Designing a minibinder against a Rhodoblastus DUF6165 family protein

A helical surface with leucine, alanine and valine at its center and charged residues at its ends poses a double problem: a binder must cover the nonpolar side chains while accommodating arginine at one end and glutamate at the other. This site belongs to a DUF6165 family protein from Rhodoblastus, and the binder has 83 residues. All structures and binding outcomes here come from computational prediction, not measurement.

Target sequence: MEARALRLPTAAPGDAFAVTIPVSVGELIDKITILSLKTQRVRNVQKRLMAAQELALLHEAVGPMRAADATGEIAALAARLEVVNGALWDVEDSLRAMERAGDFGAGFVEAARKVYRFNNERARLKNAVNAAVGCVLMEVKEHPDY

Starting binder: MRAKVKSLIQRMKAVLKHPEVYKMVKVLDKMVDDPELDNQDLIAILNFIINVVLPTAVKKGDYGGVDEYREEAKELIKQLEAL

This is the structural model for those sequences.
Amino acid sequence: MEARALRLPTAAPGDAFAVTIPVSVGELIDKITILSLKTQRVRNVQKRLMAAQELALLHEAVGPMRAADATGEIAALAARLEVVNGALWDVEDSLRAMERAGDFGAGFVEAARKVYRFNNERARLKNAVNAAVGCVLMEVKEHPDY
Amino acid sequence: MRAKVKSLIQRMKAVLKHPEVYKMVKVLDKMVDDPELDNQDLIAILNFIINVVLPTAVKKGDYGGVDEYREEAKELIKQLEAL
């Protein structure tokens, strides 16, 4: 694979062992949207602070890609991905509440089907980000073919 | 006490410019608006400022007011612990 992959920073300070791996930009954007939701929705203050620290690191790491997003296509896809992940968050909460109540009727089934549909859309958006970054990055950094 | 913590965060938000630092400060600014935060939550936020935000600012070369903010955060922790 000759496609460029962003390298995420290692885990937060205090970890005894961390590694660096290449990840797709779509995976990175997906993680950023999830961390953003955690900073807003998680009740536990320590977990929100941990999410805020990681979000800040990843935000810095994607800076060059955001600057290269001249058409705003990647930003628009990221915004849609955040909406889908927010909807998944809400549906998963509903499923957990219905599970605790023993409510496996039509509402549970509808919610379970929404999880499937939203995860399909999430995957599609991640793939669209990867495709858009490939085109944008290749045009900016393409080397002569000889 | 929450108002004093909010005031510190807002002054940090106005001064600290580096994107990584500013992003964390924006999150803290929203968090501290929650009226249900207890004193331990406020201490956790202040410790995060002292141990994460301000050291990151120094590492990134964003030095404005860091020493003053650190000392104010320490003083607010003392006040919160003195219940």

The binder meets the site mainly through its second and third helices. Each trial mutates the parent, meaning the best design so far, which is initially the starting binder. Mutations are always in the binder.

Trial 1. Problem: In helix 2, K23 lies against target L55, A56 and H59, and M24 rests on A56. What does K23->V + M24->R do? Solution: Predicted affinity falls sharply, and the parent stays. No reliable binding arrangement emerges. Valine may lack lysine's reach, or arginine may bring charge onto a nonpolar patch, but the two effects cannot be separated.

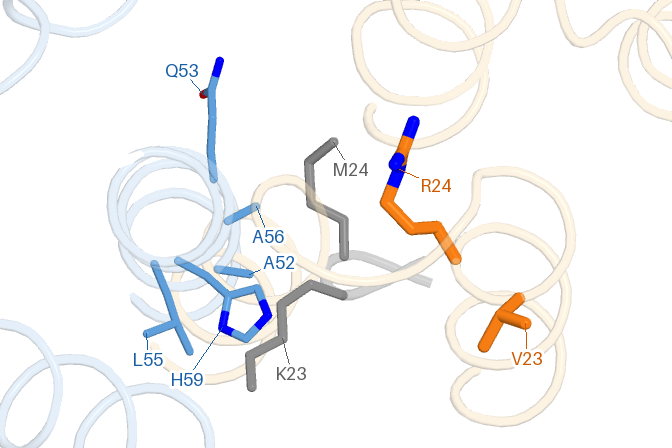
K23->V + M24->R laid onto the parent's pose near target L55, A56 and H59, with old side chains gray, new ones orange and target residues blue. The close-ups each come from a single predicted structure, whose polar contacts are dashed; the text follows the consensus of the predictions, so the two can differ.

Trial 2. Problem: E20 in helix 2 touches target A56, L57 and E60, placing two negative charges close together. How does E20->D fare? Solution: Predicted affinity is about the same, so the mutation is not kept. D20 only grazes target H59 and E60, and binder K23 loses its packing on L55 and A56. Any relief from repulsion may be offset by lost contact.

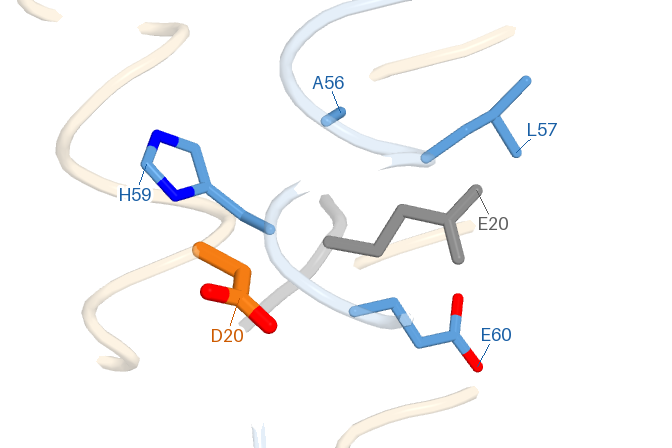
E20->D beside target A56, L57, H59 and E60.

Trial 3. Problem: The ring of F48 in helix 3 sits against target L49 and Q53. What follows from F48->M? Solution: The mutation is computed to be strongly unfavorable and is dropped. The binder can no longer be placed with confidence. Methionine is also nonpolar, so the broad, rigid shape of the ring probably matters.

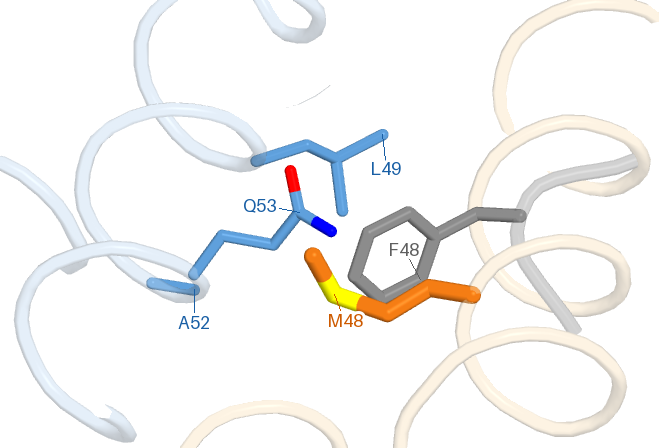
F48->M with target L49, A52 and Q53.

Trial 4. Problem: Along helix 2, K23 meets target L55, A56 and H59, while M31 meets V45, R48 and L49. What is the effect of K23->L + M31->R? Solution: The pair is expected to reduce affinity greatly and is discarded. The modelled placement is uncertain. Arginine at position 31 could disrupt nonpolar packing and repel target R48, though the loss of K23 may also contribute.

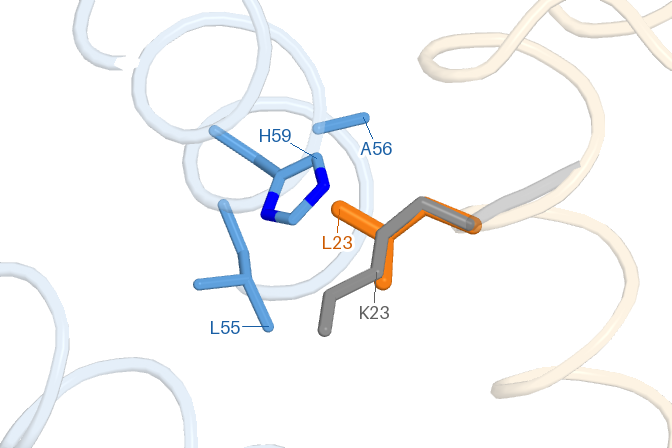
K23->L laid onto the parent's pose near target L55, A56 and H59.

Trial 5. Problem: In helix 3, D41 rests on target V45, and binder I45 lightly touches target V45 and L49. How does D41->L + I45->V compare with the parent? Solution: Predicted affinity falls steeply, and neither mutation is kept. No dependable pose remains to explain why. Aspartate may stabilize the start of helix 3, or the smaller valine may loosen packing.

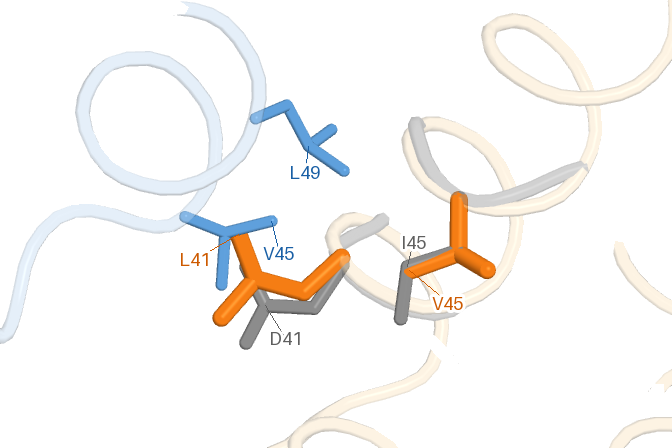
D41->L + I45->V overlaid on the parent's pose with target V45 and L49.

Trial 6. Problem: L37, in the loop between helices 2 and 3, just brushes target V45. What happens with L37->Y? Solution: Tyrosine is computed to be highly unfavorable, so leucine stays. The variant has no well-defined position on the target. The small original contact hardly explains this, but a bulky ring might distort the loop.

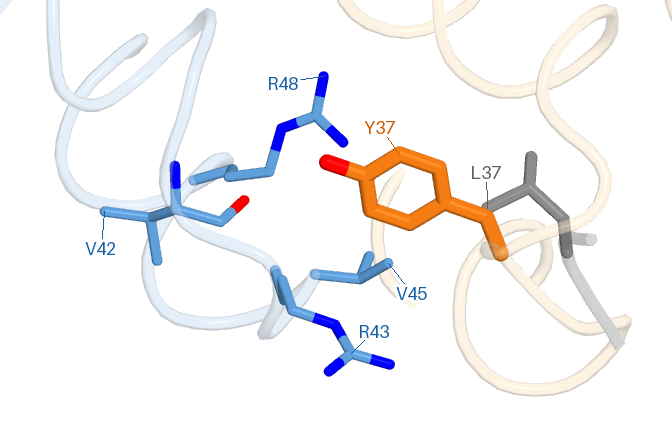
L37->Y laid onto the parent's pose near target V42, R43, V45 and R48.

Trial 7. Problem: L28 in helix 2 makes marginal contact with target L49. What does L28->D do? Solution: It is expected to reduce affinity severely and is rejected. No trustworthy pose is found. Leucine may help pack the binder's own core, where a charged carboxylate would be costly to bury.

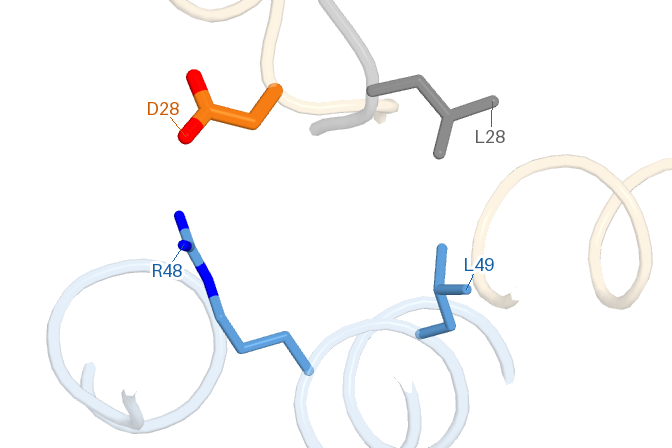
L28->D overlaid on the parent's pose beside target R48 and L49.

Trial 8. Problem: D41 in helix 3 lies against target V45. What is the result of D41->T? Solution: Predicted affinity hardly moves, and the parent is retained. The pose shifts, with T41 touching and hydrogen bonding to target Q46. Binder D34 and L37 settle against target V45, and F48 against A52. At the other end, binder E20 leaves target A56 and eases away from E60's charge, while K23 leaves L55. These gains and losses appear to cancel.

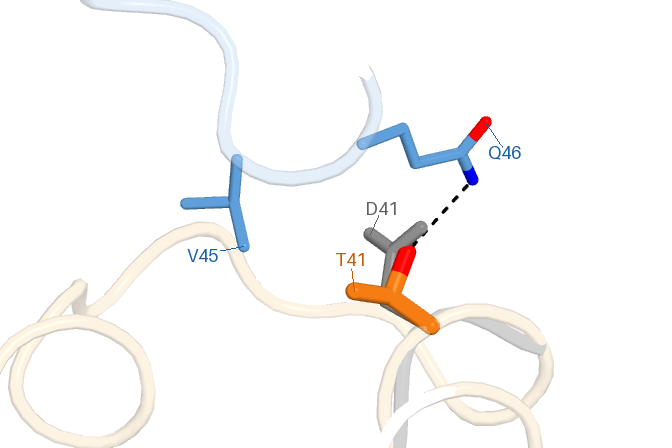
D41->T with target V45 and Q46, the parent laid onto the new pose.

Trial 9. Problem: Loop residue D34 only skims target R48. How does D34->A fare? Solution: Predicted affinity falls, so aspartate stays. A34 makes no lasting target contact. Binder F48 gains target A52, but E20 loses A56 and K23 loses L55 and A56. Attraction between the aspartate and R48 may help position the binder even without close contact.

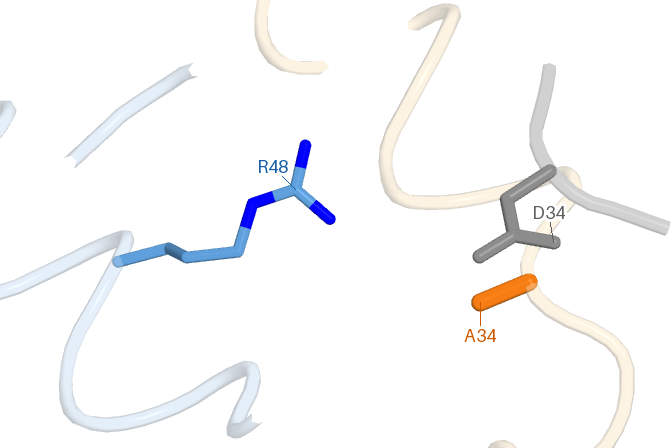
D34->A beside target R48.

Trial 10. Problem: H18, in the loop before helix 2, has a faint contact with target E60. What follows from H18->Q? Solution: The mutation is expected to enhance affinity, and this variant becomes the parent. Q18 forms a hydrogen bond to E60. Its flexible side chain probably presents a donor to the carboxylate more readily than the histidine ring does.

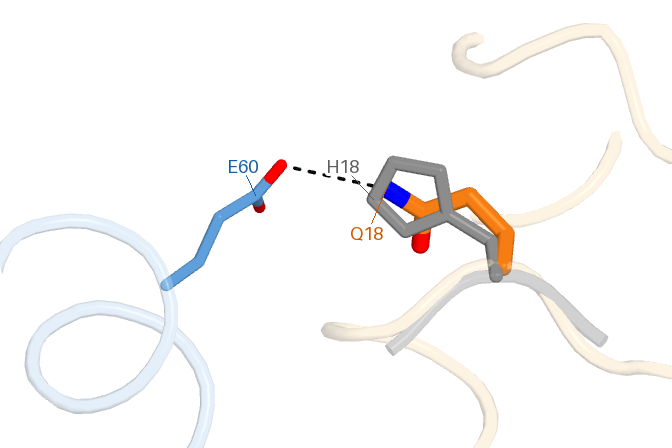
H18->Q beside target E60.

Trial 11. Problem: V27 in helix 2 fits against target T39 and A52, and D41 in helix 3 against target V45. What does V27->A + D41->E do? Solution: The pair is computed to be very unfavorable and is set aside. A27 scarcely reaches A52 and loses T39, while E41 still meets V45. Binder E20 and K23 lose packing on target E60 and L55, respectively. A gap at position 27 is a plausible cause, although that mutation is not tested alone.

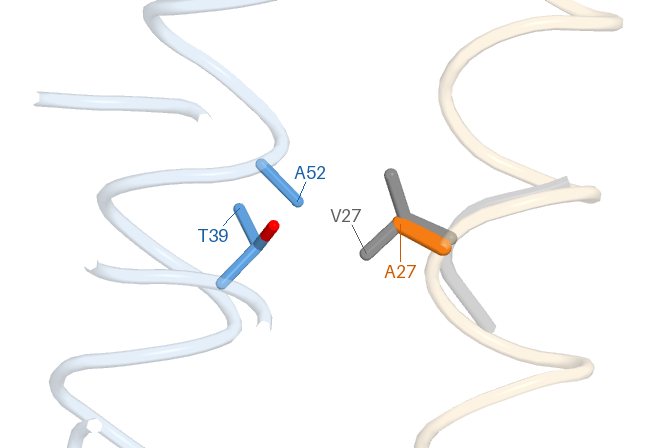
V27->A with target T39 and A52.

Trial 12. Problem: F48 in helix 3 covers target L49 and Q53. What is the effect of adding a hydroxyl through F48->Y? Solution: Predicted affinity falls a long way, and phenylalanine remains. The binding arrangement becomes uncertain. The ring's surroundings may offer the hydroxyl neither room nor a hydrogen bond partner.

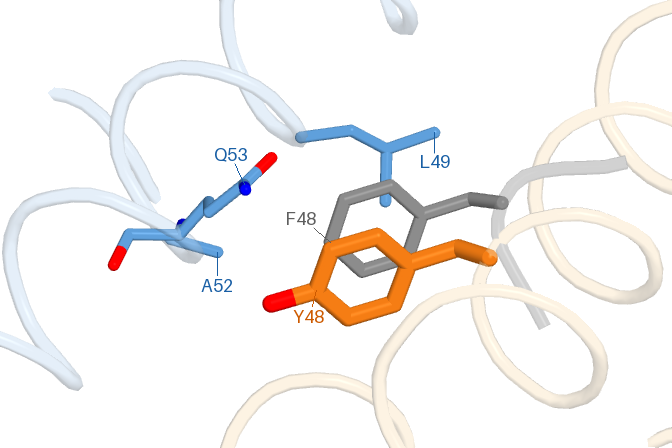
F48->Y with target L49, A52 and Q53.

Trial 13. Problem: In helix 2, E20 contacts target A56, L57 and the like-charged E60, while V27 contacts T39 and A52. How does E20->R + V27->T fare? Solution: Predicted affinity rises, and both mutations join Q18 in the new parent. R20 keeps the packing and adds a salt bridge to E60, while T27, similar in shape to valine, still meets T39 and A52. Turning repulsion into attraction is the likely benefit, but neither mutation's share is isolated.

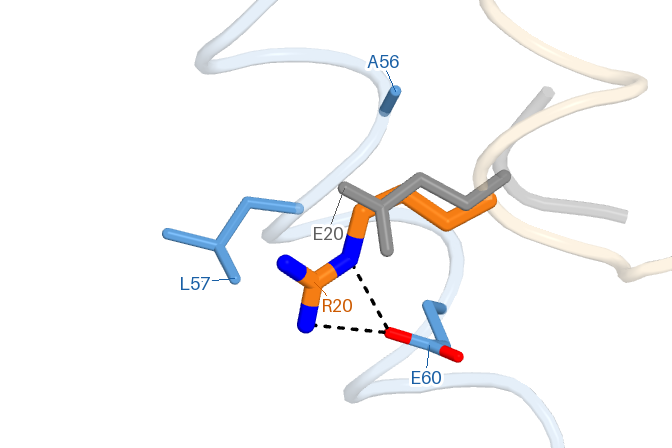
E20->R with target A56, L57 and E60.

Trial 14. Problem: M24 in helix 2 rests on target A56, and loop residue L37 grazes target V45 and R48. What happens with M24->L + L37->R? Solution: Together they are expected to reduce affinity greatly, so the parent stands. L24 still meets A56. R37 hydrogen bonds to the backbone of target R43 but sits near the positive R48. Repulsion may outweigh the new bond, and branched leucine may also fit less well than methionine.

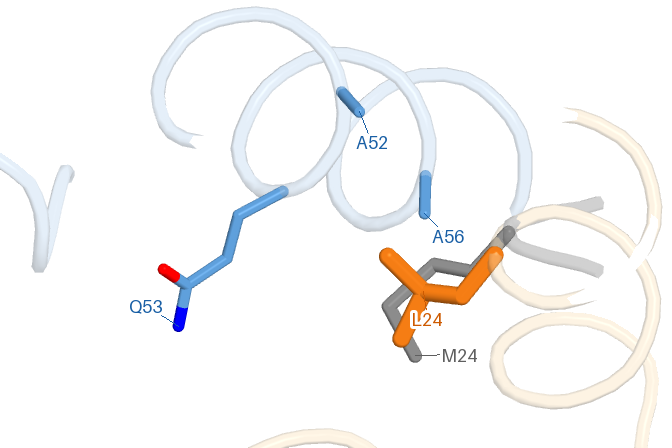
M24->L with target A52, Q53 and A56.

Trial 15. Problem: K23 in helix 2 spans target L55, A56 and H59, and F48 in helix 3 spans L49 and Q53. What does K23->G + F48->H do? Solution: The combination is computed to be unfavorable and is not adopted. G23 retains only a trace of contact with A56, and H48 keeps L49 but loses Q53. Reduced packing at either position could be responsible, as could glycine's tendency to weaken helices.

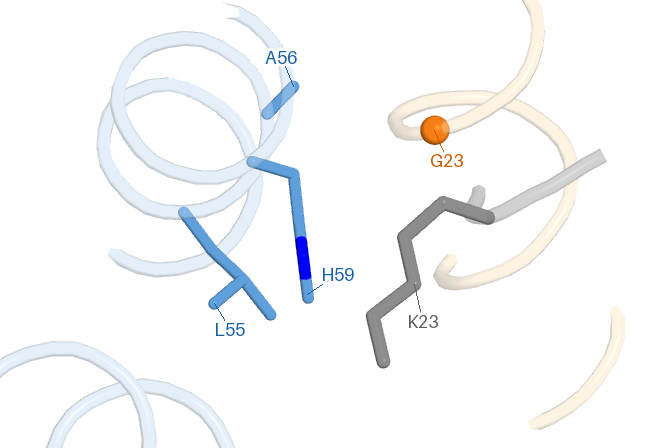
K23->G with target L55, A56 and H59.

Trial 16. Problem: I50 in helix 3 has no persistent contact with the target. What is the result of I50->V? Solution: The mutation is computed to be roughly neutral and is not carried forward. V50 also stays clear of the target, suggesting that a slightly smaller nonpolar side chain is tolerated here.

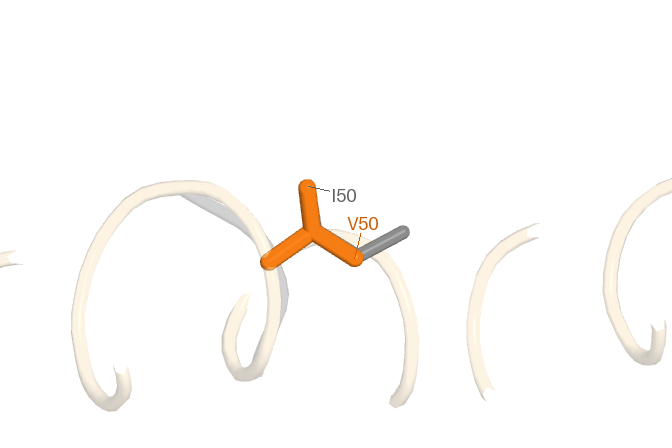
I50->V, with no target residue near enough to be drawn.

Trial 17. Problem: L28 in helix 2 brushes target L49, while F48 in helix 3 lies against L49 and Q53. How does L28->I + F48->R fare? Solution: Predicted affinity falls heavily, leaving the parent in place. No convincing pose is obtained. Replacing the ring with a charge beside L49 is a likely cause, consistent with the other losses involving position 48, though isoleucine could also disturb helix 2.

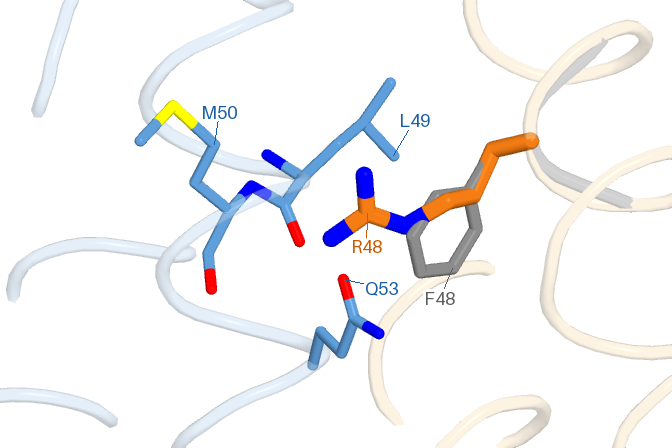
F48->R laid onto the parent's pose near target L49, M50 and Q53.

The best design overall comes from trial 13 and carries H18->Q + E20->R + V27->T. It is computed to be far more favorable than the starting binder, and its interface is predicted with confidence.

Final binder: MRAKVKSLIQRMKAVLKQPRVYKMVKTLDKMVDDPELDNQDLIAILNFIINVVLPTAVKKGDYGGVDEYREEAKELIKQLEAL

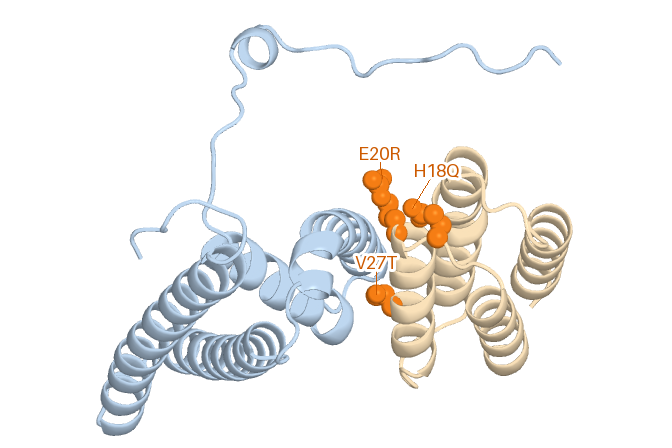
The final complex, with the target pale blue, the binder pale orange and side chains that differ from the start as orange spheres.

At the center of this site, the predictions favor close packing by side chains of particular shapes. Phenylalanine is preferred at binder position 48, against target L49 and Q53, with binder V52 also meeting Q53. On helix 2, M24 covers target A56, M31 covers R48 and L49, and the long chain of K23 reaches L55, A56 and H59. Position 27 appears to suit a small branched residue, threonine or valine, against target T39 and A52. Binder D41 meets target V45, and threonine at position 41 does about as well.

At the edges, the predictions favor hydrogen bond donors and complementary charges. Target E60 receives a hydrogen bond from binder Q18 and salt bridges from R20 and K60, while binder D34 and E36 pair with target R48 and R43, respectively. The predictions argue against replacing F48, removing the acid at 34, or placing aspartate at 28 or tyrosine at 37. With less certainty, since these mutations come in pairs, they also disfavor shortening residues 23 and 27 or adding positive charge at 24, 31 or 37.